Q: The target is Veg protein from Eubacteriales: MRKIVHGYQSAKLAISELKGLPMTFRINRGRNRFQYFSGVVEDIYPNIFTIRTDDEIQPVLSFSYNDLLTKNVQVQRPK

The starting nanobody is: EVQLVESGGGLVQTGGSLRLSCTASGSGANLDFMGWYRQVPGTQYELVAGIGKVGSTIYEDSVKGRFTISRDNAKNTLYLQMNSLKPEDTGMYYCAGQTVENLPPSWGQGTQVTVSS

Folding the sequences together gives this model.
């Protein structure tokens, strides 16, 4: 695969279109441990986006767009 | 796996117009992001314009107001209308697309755009 800087911009545009839509997300907690949660993309900032969850302790999670590119956070869509 | 096939490139005079098309086919052709990238001689690839599934767009500053990206989701086809073309727009134009679940992009083979003085 050729190295192109564009992946950041395309990830930002793609995730921004999910704003307001309920989705399932998978996050990498390290050591190949994955956690799934339900949430809604809420805010889109230049370098990060936020997801609102139902978790009382962490109701809002923040991720960079690079977290999508590296699959530290991954969107799961219904089939 | 997605296959992307570009068309519409060619030779045009400064000030002219071209319309590029790119058709996606195969499994996974329902792409969340599609875009046009170009490589001009001696430079790296740059995103010229991109469009999301519901119509959100981004444009590189040098093409804003001259180029229009659009897509027809029913036909899995991406378009780039290029107006007021300049010699600086000369380059190989590539269609690329991806999903939010799998972000490494799929690429077409490219179509040459040449703008003469």
């Amino acid at each position: 695969m050729r190295k192109i800087v564009h992946g950041y911009q395309s990830a930002k545009l793609a995730i921004s279109e999910l704003k307001g839509l309920p989705m399932t997300f998978r996050i990498n907690r390290g050591r190949n441990r994955f956690q799934y949660f339900s949430g809604v993309v809420e805010d889109i900032y230049p370098n990060i986006f936020t997801i609102r969850t139902d978790d009382e302790i962490q109701p809002v999670l923040s991720f960079s767009y690079n977290d999508l590119l590296t699959k530290n956070v991954q969107v799961q869509r219904p089939k | 796996e997605v296959q992307l096939v570009e068309s519409g490139g060619g030779l045009v005079q400064t000030g002219g117009s071209l319309r590029l098309s790119c058709t996606a086919s195969g499994s996974g052709a329902n792409l969340d992001f599609m875009g046009w990238y170009r490589q001009v001689p001696g430079t790296q690839y740059e995103l010229v314009a991109g469009i999301g599934k519901v119509g959100s767009t981004i444009y590189e500053d040098s093409v804003k107001g001259r180029f229009t990206i659009s897509r027809d989701n029913a036909k899995n086809t991406l378009y780039l209308q290029m107006n007021s073309l300049k010699p600086e727009d000369t380059g190989m134009y590539y269609c690329a697309g991806q999903t939010v679940e799998n972000l490494p992009p799929s690429w077409g083979q490219g179509t040459q755009v040449t703008v003469s003085s």

A: Every structure and outcome here is a model's prediction, not an experimental result.

Q: The first swap is E101R in the binder's CDR3. The starting design has no reliable pose, so E101's contacts are unknown. Might this mutant be expected to bind more poorly?

A: Yes, poorer binding is expected. It cannot be placed reliably either, so contacts offer no explanation.

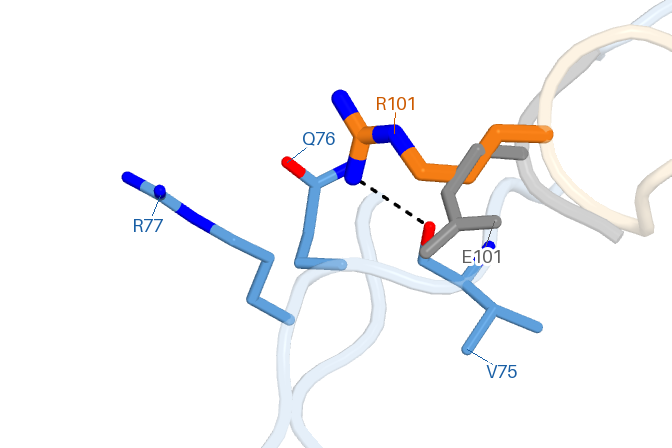
E101R near target V75, Q76 and R77, with the old side chain gray, the new one orange and target residues blue. Each close-up shows one of several predicted models, with close polar atoms joined by dashes; the description keeps to bonds found in a majority of the models.

Q: Tell me what E101V, at the same unplaced position, does to affinity.

A: Lowers it, by prediction, and the pose stays uncertain. Both swaps remove a negative charge, which may matter here.

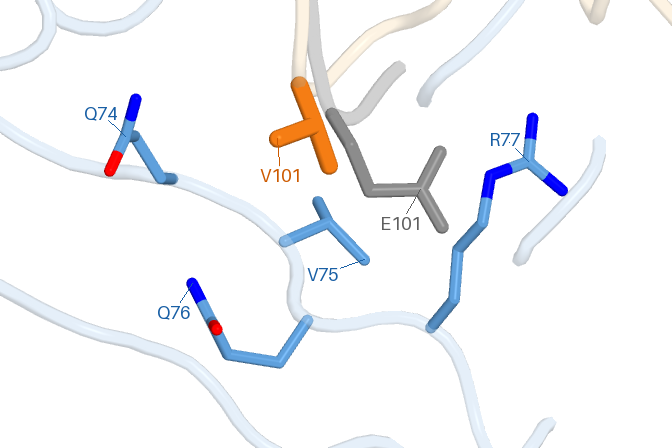
E101V with target Q74, V75, Q76 and R77.

Q: Is V54L in CDR2 with P104D in CDR3, again without known contacts, an upgrade or a downgrade?

A: A large predicted upgrade, and the new parent. A defined pose appears: L54 rests against target E17 and hydrogen-bonds to it through the backbone, while D104 forms a salt bridge with target K71. Either swap, or both, could be responsible.

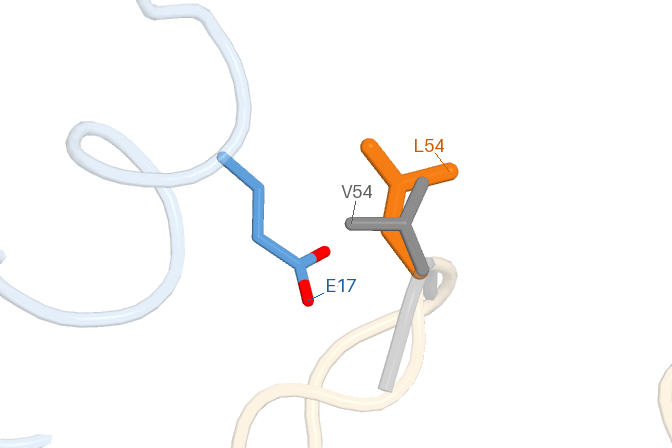
V54L with target E17.

Q: D104F replaces that partner of target K71. Might it bind more poorly?

A: Yes, weaker binding is predicted. F104 finds no lasting contact, and binder N102 loses its hydrogen bond to K71. The aspartate probably anchors this stretch of loop to the lysine.

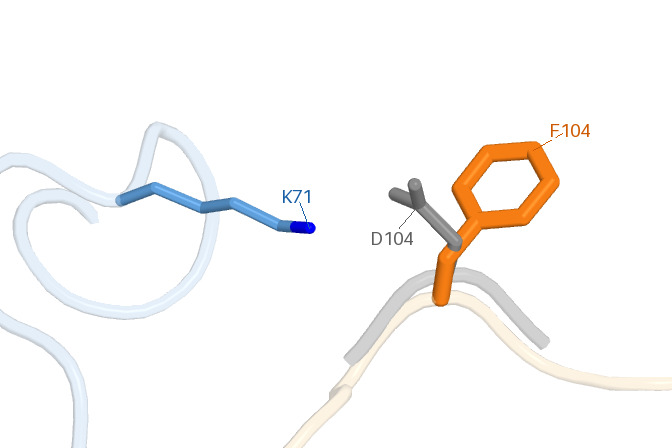
D104F with target K71.

Q: In CDR2, G50 grazes target L13 and L54 lies against target E17. What does G50D with L54E do to affinity?

A: Lowers it sharply in the prediction, leaving no dependable pose. The added acids may repel E17, or aspartate may fit badly beside the nonpolar L13.

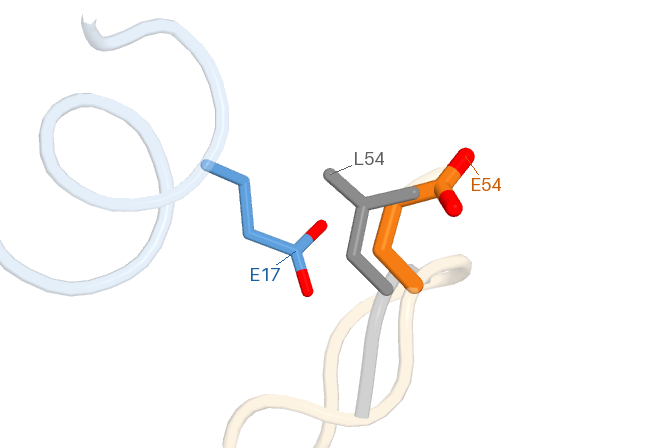
L54E with target E17.

Q: Is L54M, at that same contact with target E17, an upgrade or a downgrade?

A: Neither; a predicted sideways move, so the parent keeps leucine. Methionine preserves both the packing and the backbone hydrogen bond, which needs no particular side chain.

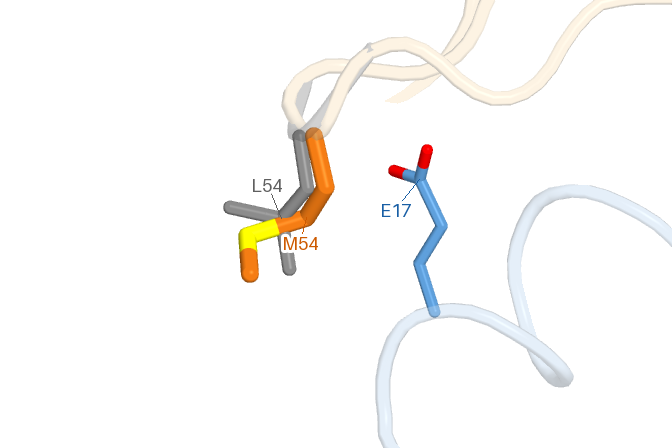
L54M with target E17.

Q: CDR2's G52 lightly brushes target L13 and E17. Its neighbor S56 packs against both, with backbone and side-chain hydrogen bonds to E17. Might G52Y with S56E bind more poorly?

A: Yes, far poorer binding is expected, and the pose becomes uncertain. Tyrosine may crowd a space that suits glycine, while glutamate brings a like charge toward E17. Their effects cannot be separated.

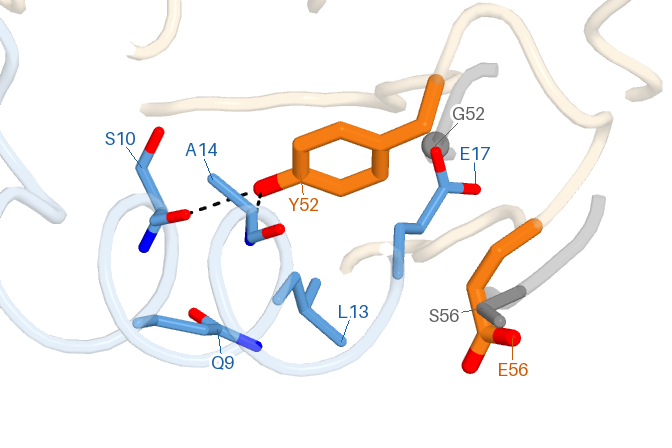
G52Y and S56E with target Q9, S10, L13, A14 and E17.

Q: F33 in CDR1 touches target S10 and L13, and I58 in CDR2 touches target Q9 and L13. Tell me what F33D with I58V does to affinity.

A: Lowers it, as modelled. D33 meets target L13 and A14 but sits near the negative E17. V58 keeps only Q9, and binder S56 also slips off L13. Repulsion and thinner packing on this helix could both contribute.

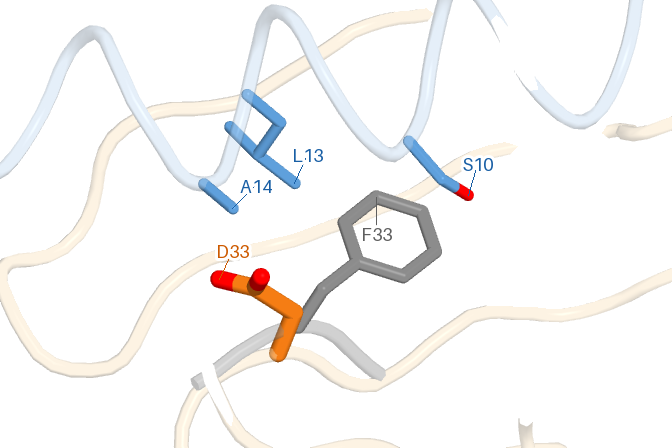
F33D with target S10, L13 and A14.

Q: D32 in CDR1 forms a salt bridge with target R77. Is D32A an upgrade or a downgrade?

A: A large predicted downgrade. Alanine loses the bridge and only skims target E17. Binder K53 no longer sits near the like-charged R77, but that relief apparently falls well short of replacing the charge pair.

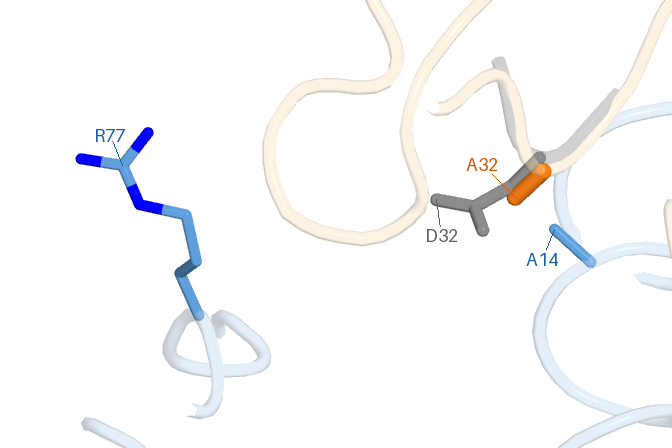
D32A with target A14 and R77.

Q: F33N removes the ring lying on target S10 and L13. Might it bind more poorly?

A: No; predicted binding is similar, and the parent stays. N33 hydrogen-bonds to the backbone of target S10 and contacts L13 and A14. That bond may offset losing the ring and binder S56's contact with L13.

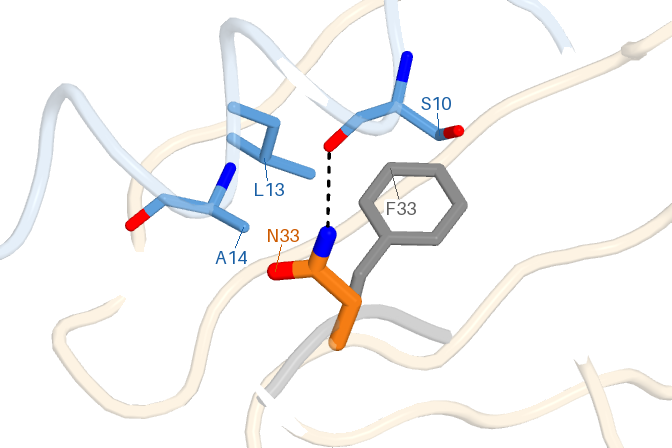
F33N with target S10, L13 and A14.

Q: Back at the leucine against target E17, what does L54I do to affinity?

A: Leaves it about unchanged in the model, so leucine remains. Isoleucine keeps the same contacts, and binder framework residue Y94 now touches target K3 without evident benefit. Similarly sized nonpolar side chains seem interchangeable here.

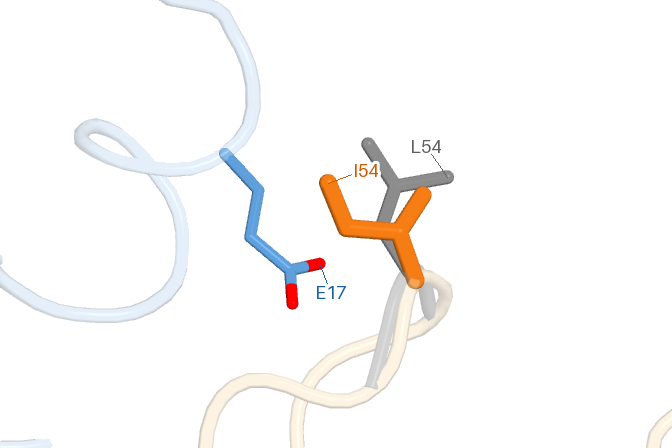
L54I with target E17.

Q: In CDR3, V100 nestles against target A14, L18 and V75, and N102 hydrogen-bonds to target K71. Is V100Y with N102D an upgrade or a downgrade?

A: A computed downgrade. Y100 keeps L18 and V75 but loses A14. D102 gains a salt bridge to K71 while binder D104 loses its own, and the packing of binder F33 and S56 shifts. The bridge is merely traded, and tyrosine may be too bulky, though neither swap is isolated.

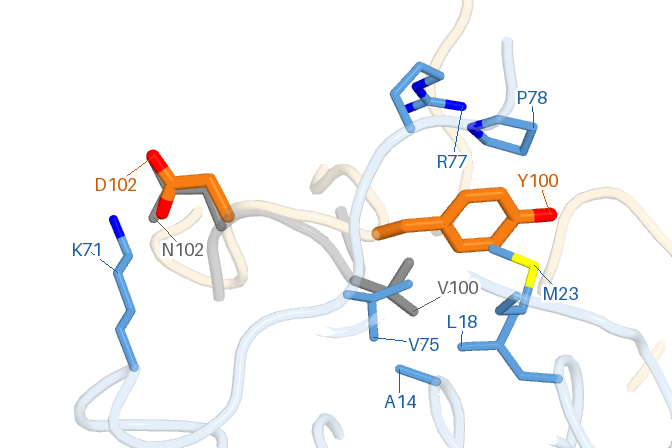
V100Y and N102D with target A14, L18, M23, K71, V75, R77 and P78.

Q: Q98 in CDR3 hydrogen-bonds to target S10. Might Q98F be expected to bind more poorly?

A: No; it is predicted to bind better, and becomes the parent. F98 lies against target S10 and A14. Those small side chains probably leave room for a ring, whose packing outweighs the lost hydrogen bond.

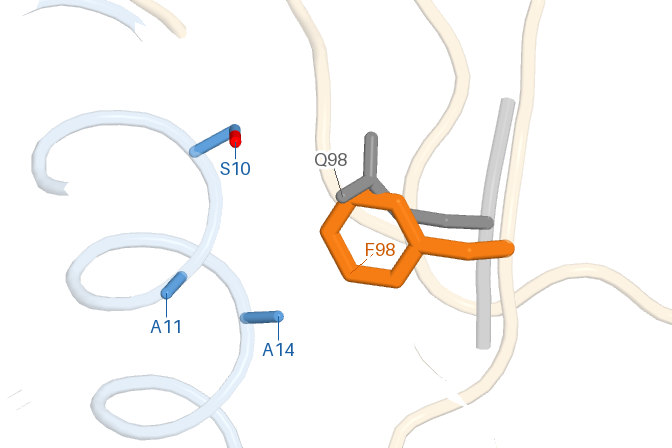
Q98F with target S10, A11 and A14.

Q: On this parent, tell me what F33L does to affinity, replacing the ring on target S10 and L13.

A: Lowers it, by prediction. L33 contacts target L13, A14 and E17 but leaves S10. Binder G55 loses its backbone hydrogen bond to E17 and S56 comes off L13, although binder L47 reaches target Q9. Contact with S10 may matter, since phenylalanine and asparagine make it while leucine and aspartate do not.

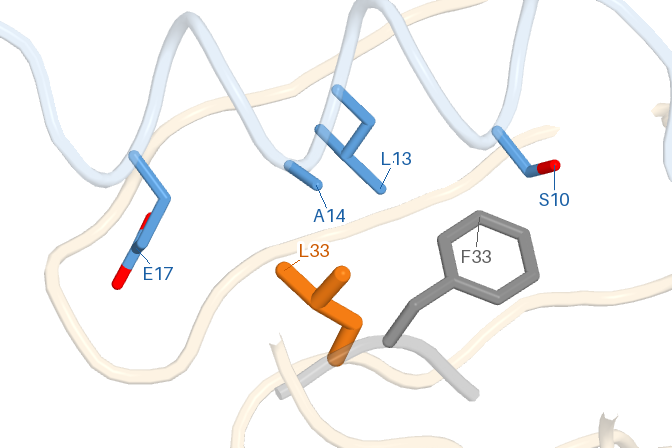
F33L with target S10, L13, A14 and E17.

Q: Binder D32 and E101 both form salt bridges with target R77, and E101 also leans on it. Is D32E with E101Y an upgrade or a downgrade?

A: A steep predicted downgrade. Both bridges disappear. E32 touches target A14 and approaches the like-charged E17, while Y101 lies on target V75, Q76 and P78. The new packing seemingly cannot replace the charge pairs, though each swap's share is unknown.

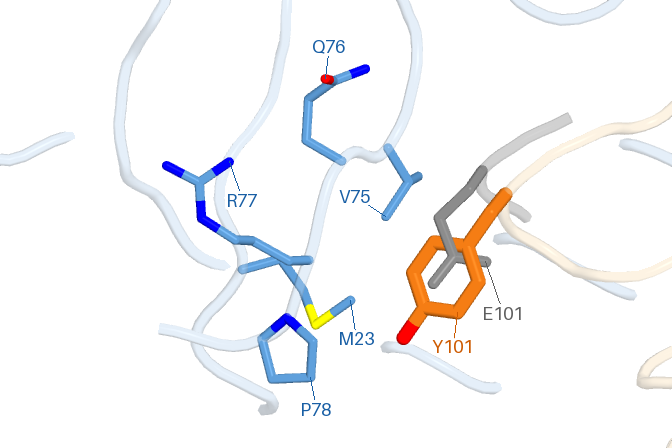
E101Y with target M23, V75, Q76, R77 and P78.

Q: F33L with V100A alters the ring on target S10 and L13 and the valine on target A14, L18 and V75. Might this mutant bind more poorly?

A: Yes, poorer binding is expected. L33 again leaves S10, and binder A100 and F98 both lose A14, despite added contacts with target V5, Q9 and K12 elsewhere. F33L is already unfavorable alone, so alanine's effect is unclear.

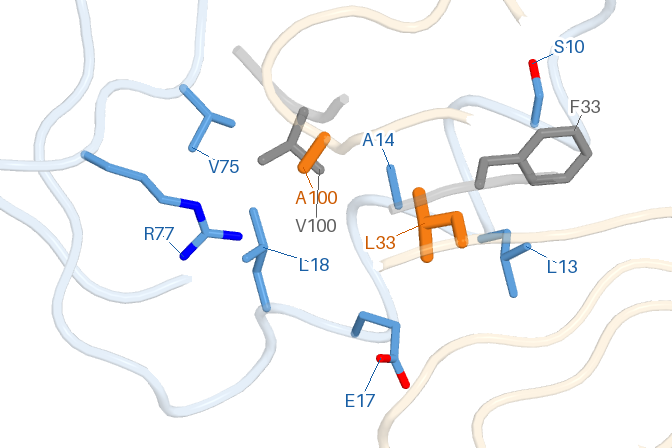
V100A and F33L with target S10, L13, A14, E17, L18, V75 and R77.

Q: Which design comes out best overall?

A: The one carrying V54L, Q98F and P104D, with a confidently modelled interface and far better predicted binding than the start: EVQLVESGGGLVQTGGSLRLSCTASGSGANLDFMGWYRQVPGTQYELVAGIGKLGSTIYEDSVKGRFTISRDNAKNTLYLQMNSLKPEDTGMYYCAGFTVENLDPSWGQGTQVTVSS

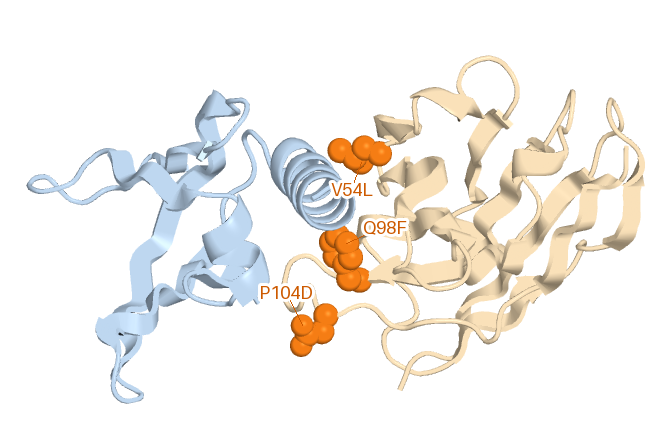
The final complex, with the target pale blue, the binder pale orange and the side chains of V54L, Q98F and P104D as orange spheres.

Q: What does this target want from a binder?

A: The predictions favor acids facing its basic loop residues: binder D32 and E101 at target R77, and binder D104, supported by N102, at target K71.

Along the target's helical face they favor fitted packing: phenylalanine at binder position 98 over S10 and A14, and phenylalanine or possibly asparagine at 33, reaching S10 and L13. Binder I58 and V100 extend that cover, as does the unvaried L103 against target A11, L68 and L69.

Around target E17, they favor backbone hydrogen bonds from binder residues 53 to 56, with serine at 56 and leucine, isoleucine or methionine at 54.

They disfavor giving up the salt bridges or putting leucine at 33. Acids near target E17 and bulky rings at binder positions 52 and 100 also look unfavorable, though that evidence comes only from paired swaps.